# Minibinder against a DUF1857 domain protein: swaps at the interface

## The starting design

The target is a DUF1857 domain-containing protein from Mycosphaerellaceae. The binder is an 89-residue minibinder.

Target sequence: MVVIYASATAPLNPPDTPAEKALTRSECWTALETICRDPVPHVNQISACRIVDEKRDRDGNLVALTRMIKGEGSTGEIEEKALLKRPVMIEFEFPKNGSFITSILASGKEKELYLTQMYEWHCPEVKEGSQEHWDRQGEYFQLAGDIVGHMVEQVRKIKEEGG

Starting design: RRVEDYTEAELRELVAELARRNGASSSASVTLERRKPAPDPPFGAKLLSYRVTDADGRTYTVAGDTVFYRDARGEERSITLDELERLKR

Modelled complex:
């Protein structure tokens, strides 16, 4: 059995972002929470989503949810459990196969904001060291970059559209 | 440019150039195969990708805007399709 790790990072405020358009950590977190609850318009790889459970703390902050997602091209729904660790990261667990995703709202040395996503994909059909293992490693690195790049755009879109 | 912006013939020529720079014989052609989607990919993703094999059996994975390969010393490398076009000129 093979586990494939991938990660990607993109700036939420690219270097030439005007100060009046700079996203704050709070704005980015709110957008990431919005995407977590309603991924279909914001994550190209997800075609359907329904929330089956939510948990909030005493202040009303969302701290956990369970969603059933359907991926583009998938034959069925997949259960996904999210833990929201405001204002730092959201952890996603796929109980069926043990795969794991972490979305991190990170700060650089000068407080610049980045979205980093780490992926742990469980691929039980892949033999370690095989050509398939190598091919998937490259593919999943590219997929991670595509997802993170699009999510950064969606965070800005959500903020600009009042979402 | 991304992999979906190229014909297979264009990709073959680009990766053949990379293979020559990676030590393959200049007289060897490369074999290009479109990769079949995994049966249960992450999120059902339909990522277009190719496996290219040079005359010496070295492989190159083309996905997104990037070619992933091992160099002559066995070190993992990548190069974007845009960078590779610039090198070919």
């Amino acid at each position: 059995m093979v586990v494939i790790y991938a990660s990607a990072t993109a700036p939420l405020n690219p270097p030439d972002t005007p100060a009046e358009k700079a996203l704050t950590r709070s704005e980015c977190w709110t957008a990431l929470e919005t995407i977590c609850r309603d991924p279909v318009p914001h994550v190209n790889q997800i075609s359907a989503c329904r929330i089956v459970d939510e948990k909030r703390d005493r202040d009303g902050n969302l701290v956990a949810l369970t969603r059933m997602i359907k991926g583009e091209g998938s034959t069925g729904e997949i259960e996904e459990k999210a833990l929201l660790k405001r204002p730092v990261m959201i952890e996603f667990e796929f109980p069926k196969n043990g795969s794991f995703i972490t979305s991190i709202l990170a700060s650089g040395k000068e407080k610049e904001l980045y979205l980093t996503q780490m992926y742990e994909w469980h691929c039980p059909e892949v033999k370690e060291g095989s050509q398939e293992h190598w091919d998937r490693q490259g593919e999943y690195f590219q997929l991670a970059g595509d997802i993170v790049g699009h999510m950064v755009e969606q965070v800005r879109k959500i903020k600009e559209e009042g979402g | 440019r991304r992999v979906e912006d190229y014909t297979e013939a264009e990709l073959r020529e680009l990766v053949a150039e990379l293979a020559r720079r990676n030590g393959a014989s200049s007289s060897a052609s490369v074999t290009l195969e479109r990769r079949k989607p995994a049966p249960d990919p992450p999120f059902g993703a339909k990522l277009l990708s190719y496996r290219v094999t040079d005359a010496d059996g070295r492989t190159y994975t083309v996905a997104g805007d990037t070619v992933f390969y091992r160099d002559a010393r066995g070190e993992e490398r990548s190069i974007t399709l845009d960078e590779l076009e610039r090198l070919k000129r």

Structures and outcomes on this page are computed, not measured: each effect on binding was judged from how a structure prediction model rated the interface. Whether any of these designs binds in reality is unknown.

The starting design sat on a target helix running from about Q131 to D146 and on a neighbouring greasy surface of strands and loops. Binder R35 formed salt bridges with the target's E132, D135 and E139, while R51 paired with D135 and R2 with D146. Binder F43 filled a pocket lined by target residues such as I69, F94 and W121, next to P42, which lay against W121, Y140 and L143. Binder S49, T59 and T61 added hydrogen bonds to E139, Q131 and D135. At the edge, R70 and E76 both leaned on W134.

Each swap below was made on the parent, meaning the best design so far. A design became the new parent only if it was predicted to bind better.

## S to Q at position 49

Here, S to Q at position 49 was predicted to lower binding sharply, so the parent stayed. S49 sits in a binder loop, where its short side chain touched the target's E139 and a hydrogen bond linked the two. With Q49 the model gave no dependable placement, so no new contacts can be read. Glutamine is also polar but longer, and the likely problem is a lack of room.

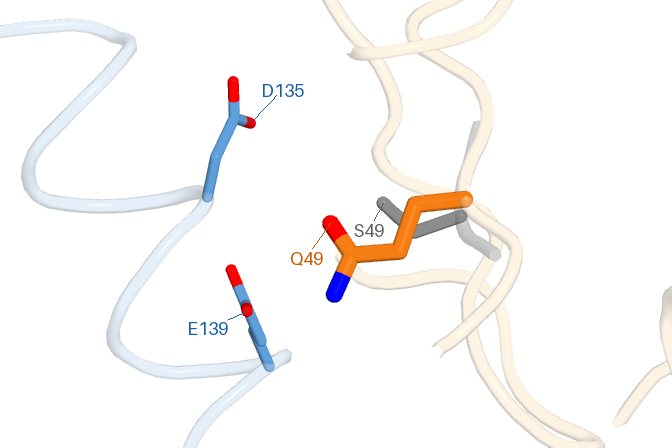
S49 (gray) and Q49 (orange) on the binder, near D135 and E139 of the target (blue). In every panel, a dashed line is a polar contact in that particular model; the text goes by what most predictions agree on, which may be fewer bonds.

## S to R at position 49

Given S to R at position 49, the model would expect much weaker binding, and the parent was kept. The same contact with target E139 was at stake. Arginine could in principle pair with that acid, yet the predicted pose was again too uncertain to interpret. As with glutamine, size is the probable obstacle, and here a favourable charge did not make up for it.

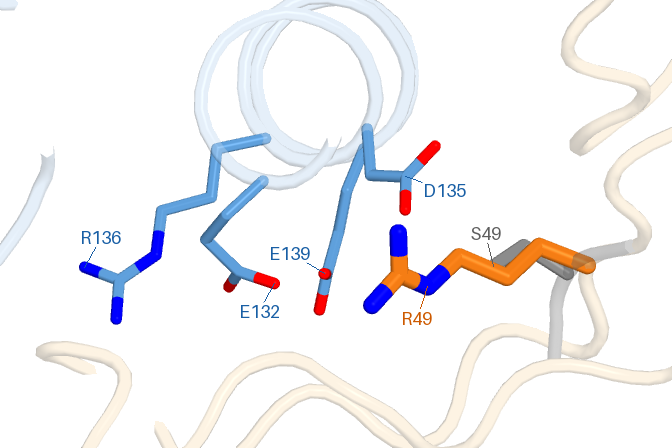
S49 and R49 on the binder, near E132, D135, R136 and E139 of the target.

## R to W at position 70

The affinity of the R70W design for the target was estimated to be lower than the parent's, so the swap was dropped. R70 lies on a binder strand and rested against the target's W134. W70 rested against the same residue, and the only listed loss was F43's contact with target Q45. Those contacts do not really explain the drop. The swap did remove a positive charge beside an acidic helix, which may have mattered.

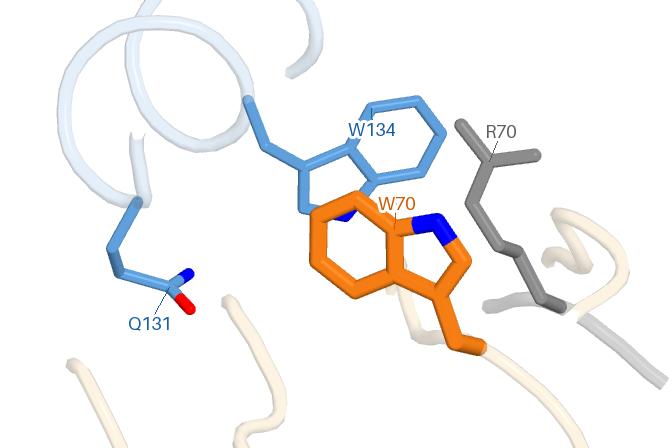
R70 and W70 on the binder, near Q131 and W134 of the target.

## G to S at position 44

Here, G to S at position 44 was predicted to raise binding, and this design became the new parent. G44, in the loop after F43, had only light contact with the target's G71, E72 and G73; S44 instead lightly touched L143. Nearby, P41 gained W121 and Y140, while P42 lost W121, F43 lost I101 and A45 lost L143. With gains and losses so mixed, the contacts don't settle the matter. One plausible reason is that serine makes a loop less flexible than glycine does.

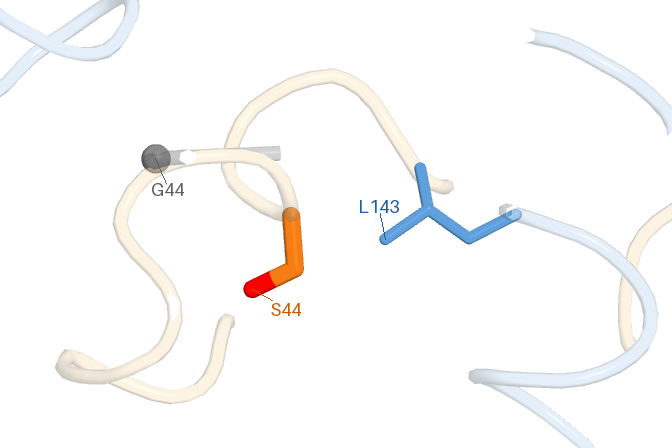
G44 and S44 on the binder, near L143 of the target, with the old binder laid onto the new pose.

## R to Q at position 35

Given R to Q at position 35, the model would expect binding to be severely diminished, so the S44 parent stood. R35 was the binder's link to three target acids, E132, D135 and E139, despite the like charge of R136 close by. Glutamine keeps some length and polarity but carries no charge. The model found no trustworthy pose for it, and the loss of those charge pairs is the likely cause.

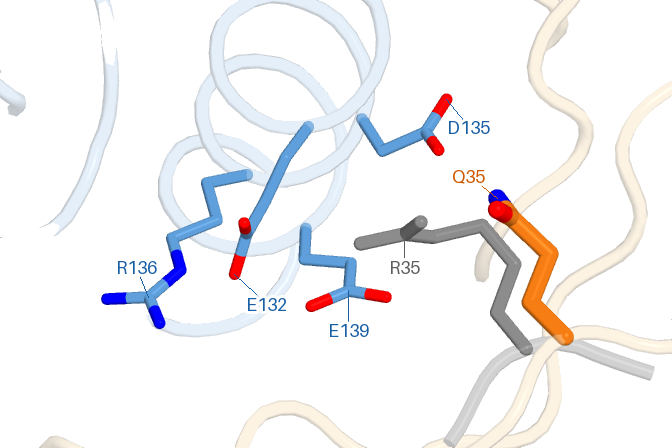
R35 and Q35 on the binder, near E132, D135, R136 and E139 of the target.

## P to L at position 41 and P to Q at position 42

The affinity of the design carrying both P41L and P42Q was estimated to be lower than the parent's, and neither swap was kept. P41 had lain against the target's W121 and Y140; L41 held no lasting contact. P42 had only grazed Q45, G71, E72 and I78, and Q42 grazed Q45 and I69. K46 gained a contact with N44. Both swaps removed a rigid proline, which may have loosened the loop, but the pair cannot be separated.

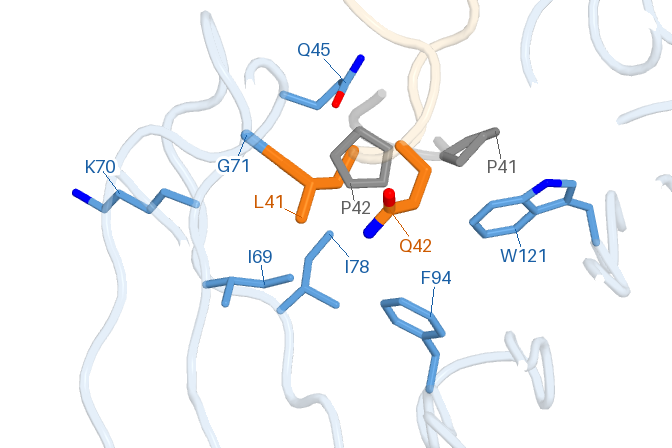
P41 and P42 with their replacements L41 and Q42, near Q45, I69, K70, G71, I78, F94 and W121 of the target, with the old binder laid onto the new pose.

## R to Y at position 35

Here, R to Y at position 35 was predicted to lower binding by a wide margin, so R35 remained in the parent. Tyrosine offers a large aromatic ring and a hydroxyl group, but nothing to neutralise the target's E132, D135 and E139. As with glutamine, the modelled placement could not be relied on. Two quite different uncharged side chains failed here, which points to the positive charge as what matters.

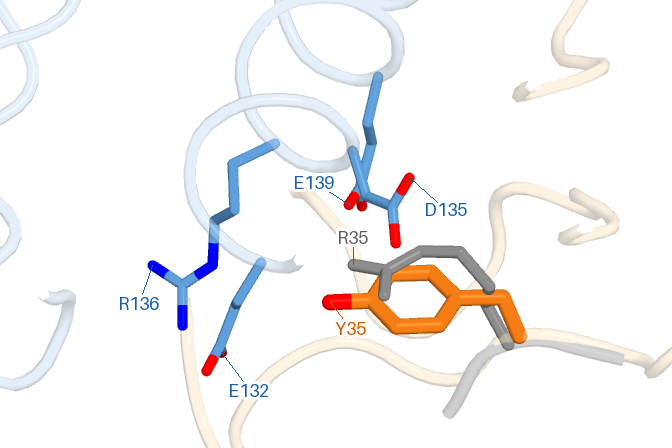
R35 and Y35 on the binder, near E132, D135, R136 and E139 of the target.

## P to I at position 41 and G to A at position 64

Given P to I at position 41 together with G to A at position 64, the model would expect far poorer binding, and the parent was unchanged. P41 was touching target W121 and Y140, and G64 came lightly near Q142. No reliable pose emerged for the double swap. Isoleucine is greasy enough for the site but lacks proline's rigidity, and alanine adds bulk where glycine had none. Either could be to blame.

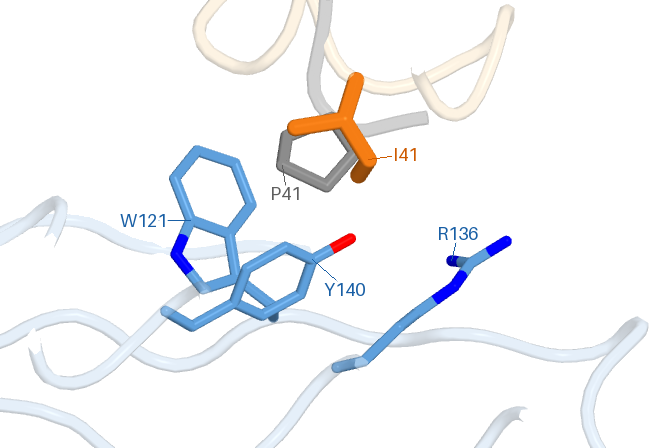
P41 and I41 on the binder, near W121, R136 and Y140 of the target.

## T to R at position 61

The affinity of the T61R design was estimated to be far lower than the parent's, so T61 stayed. This strand residue had touched the target's D135 and shared a hydrogen bond with it. R61 reached W134, D135 and G138, and its side chain hydrogen-bonded to the backbone of W134. Meanwhile T59 lost its hydrogen bond to Q131, and F43 lost I46. P42 gained W121 and Y140, and P41 traded Y140 for I78. The larger side chain made more contacts of its own, but probably disturbed its neighbours.

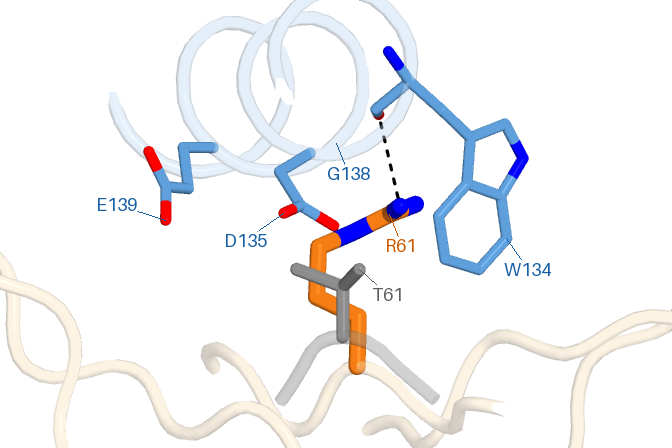
T61 and R61 on the binder, near W134, D135, G138 and E139 of the target.

## E to F at position 76

Here, E to F at position 76 was predicted to raise binding, and the design became the parent. E76, on the last strand, had leaned on the target's W134. F76 lay against Q137 and F141 instead. P41 gained I78 and F94 but lost Y140, and P42 gained W121, while R35 lost its packing against E139 and F43 lost I46. An aromatic ring suits F141 better than an acid does, and the swap also took a negative charge away from an acidic helix.

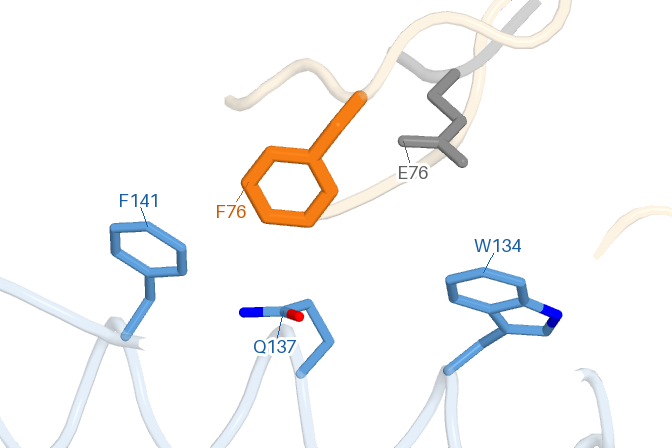
E76 and F76 on the binder, near W134, Q137 and F141 of the target.

## K to Q at position 46

Given K to Q at position 46, the model would expect binding to be greatly reduced, so the F76 parent held. K46 had formed a salt bridge with the target's E72. Q46 still touched E72 but, being uncharged, could not keep that pairing. Further off, T66 lost its hydrogen bond with Q142, F68 lost contact with Q142 and P41 lost F94, while R35 gained E139 and F43 gained W121. The missing charge is the simplest explanation.

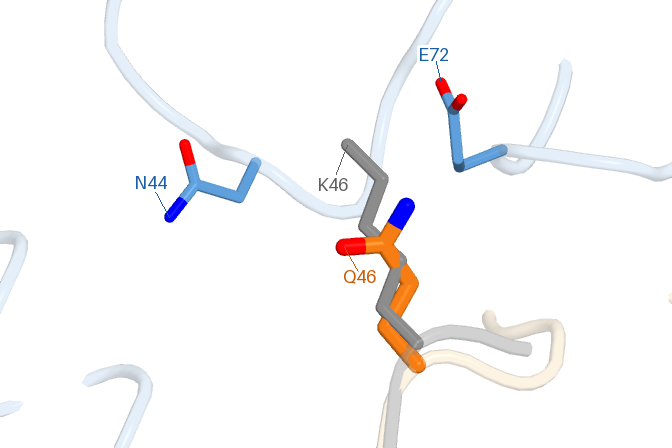
K46 and Q46 on the binder, near N44 and E72 of the target.

## R to N at position 51 and R to D at position 70

The affinity of the R51N and R70D double swap was estimated to be far below the parent's, and both arginines stayed. R51 had touched target Q131 and paired with D135, while R70 rested on W134. The model could not place the new design with any certainty. Asparagine gives up a positive charge, and aspartate turns one negative, both beside an acidic helix. That probably hurt, though the two effects can't be told apart.

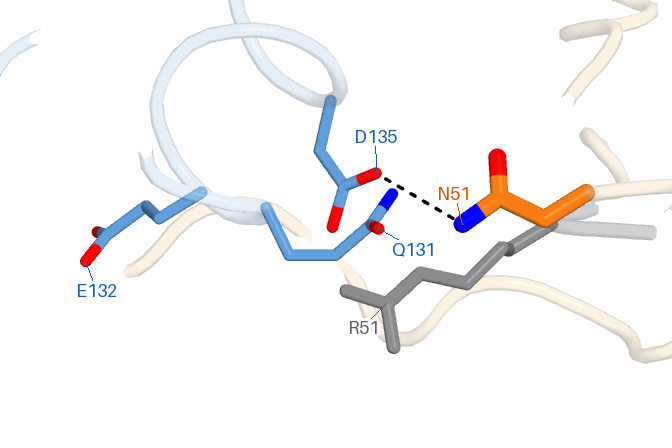
R51 and N51 on the binder, near Q131, E132 and D135 of the target.

## F to M at position 68

Here, F to M at position 68 was predicted to lower binding heavily, leaving the parent in place. F68 had covered the target's G138, F141 and Q142, whereas M68 kept only G138. P41 lost I78 and F94 and P42 lost W121, against new contacts from R35 to E139, P42 to G71 and F43 to I46. Methionine is greasy but has no ring, and it seems a poor stand-in beside F141.

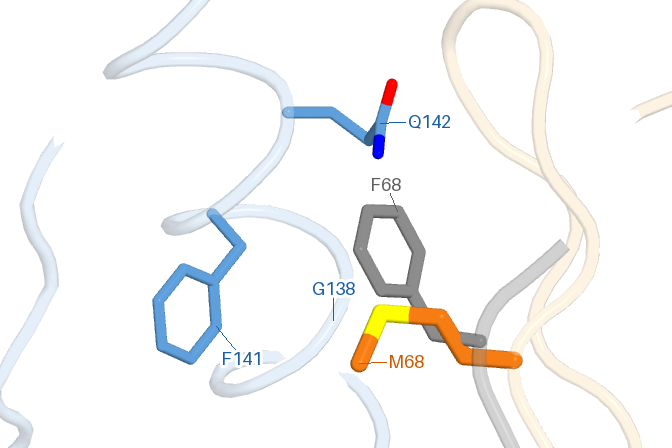
F68 and M68 on the binder, near G138, F141 and Q142 of the target.

## P to K at position 39 and L to Y at position 47

Given P to K at position 39 and L to Y at position 47, the model would expect much weaker binding, so neither was kept. P39 had only brushed the target's S74, and K39 held nothing steadily. L47 had lain against E139; Y47 did too, and added a hydrogen bond. R35 and A63 also gained E139, but P41 lost F94 and W121, and P42 lost Y140. The local gain may have cost the greasy contacts, though which swap did the harm is unclear.

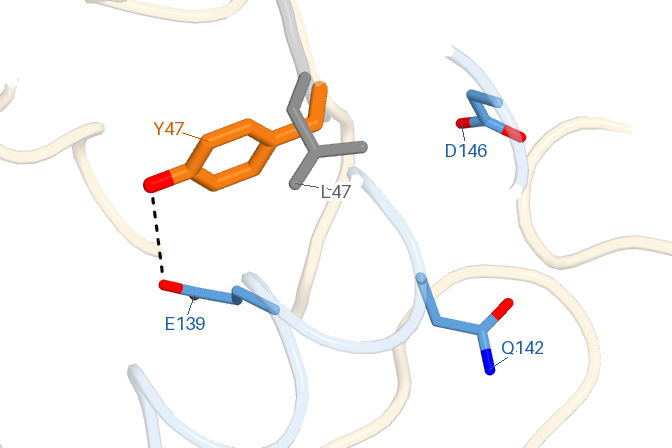
L47 and Y47 on the binder, near E139, Q142 and D146 of the target.

## A to L at position 38 and D to E at position 65

The affinity of the design with A38L and D65E was estimated to be higher than the parent's, and both swaps were carried forward. A38 had no lasting contact, but L38 lay against the target's R136, E139 and Y140. Next to it, P39 gained R136 and D40 gained a hydrogen bond to S74. E65 kept D65's hydrogen bond to Q142, though it came near the like-charged D146. Leucine's larger greasy surface is the likelier source of the gain, but the swaps were never tested apart.

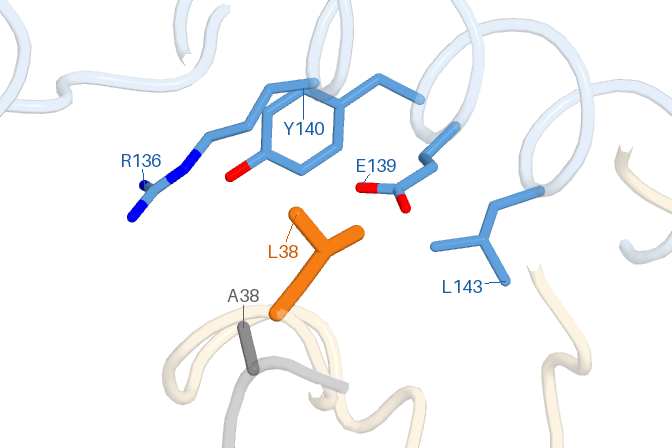
A38 and L38 on the binder, near R136, E139, Y140 and L143 of the target.

## T to K at position 61

Here, T to K at position 61 was predicted to lower binding drastically, so the parent was retained. T61 still shared its hydrogen bond with target D135. Lysine might have been expected to pair with that acid, but no pose could be trusted. Together with the arginine result, this suggests that the position has little tolerance for a long side chain, even one of the favourable charge.

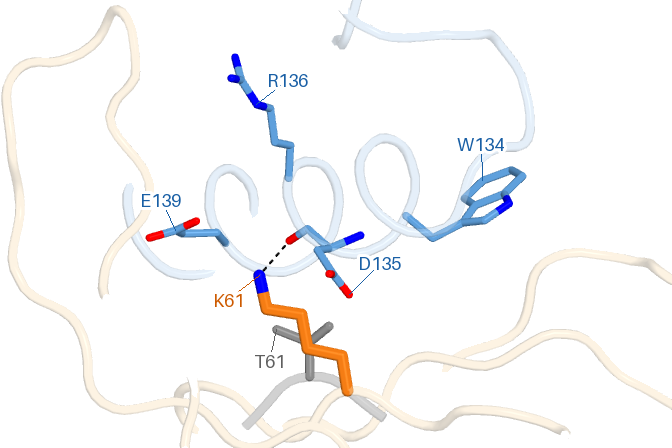
T61 and K61 on the binder, near W134, D135, R136 and E139 of the target.

## The final design

The overall best was the design with L38, S44, E65 and F76, predicted to bind far better than the starting design.

Final design: RRVEDYTEAELRELVAELARRNGASSSASVTLERRKPLPDPPFSAKLLSYRVTDADGRTYTVAGETVFYRDARGEFRSITLDELERLKR

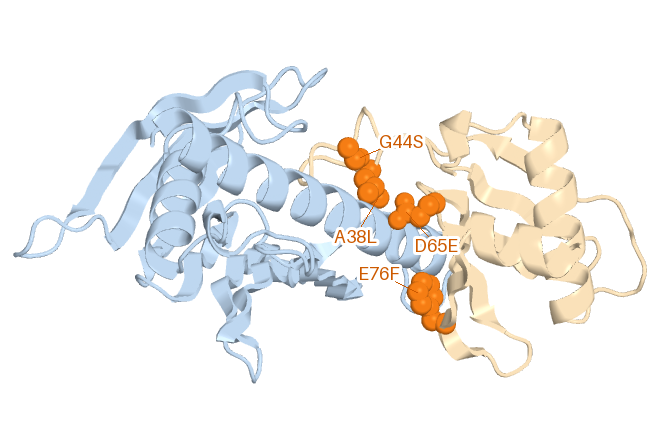
The whole final complex, with the target in pale blue, the binder in pale orange, and the swapped side chains L38, S44, E65 and F76 as orange spheres.

## What this target wants from a binder

The predictions favor positive charge facing the target's acidic helix. R35 is the clearest case, since neither a polar nor an aromatic replacement would do for E132, D135 and E139. K46 plays a similar part opposite E72. R51 pairs with D135, but it was only tested alongside R70. Position 70 also favors arginine, although its contact with W134 does not show why.

Around F141, the predictions favor aromatic rings: phenylalanine at 68 and at 76. In the loop, F43 and the prolines at 41 and 42 cover the greasy surface around I78, F94 and W121. Keeping both prolines looks prudent, though they were never swapped singly. Leucine at 38 probably helps by covering Y140, and serine at 44 is preferred to glycine.

Where the binder sits close to the helix, small polar residues are favored: serine at 49 and threonine at 61. The main thing to avoid is a longer side chain at either position, even a positively charged one facing an acid. An extra contact or hydrogen bond is no guarantee of a better design if its neighbours lose their hold.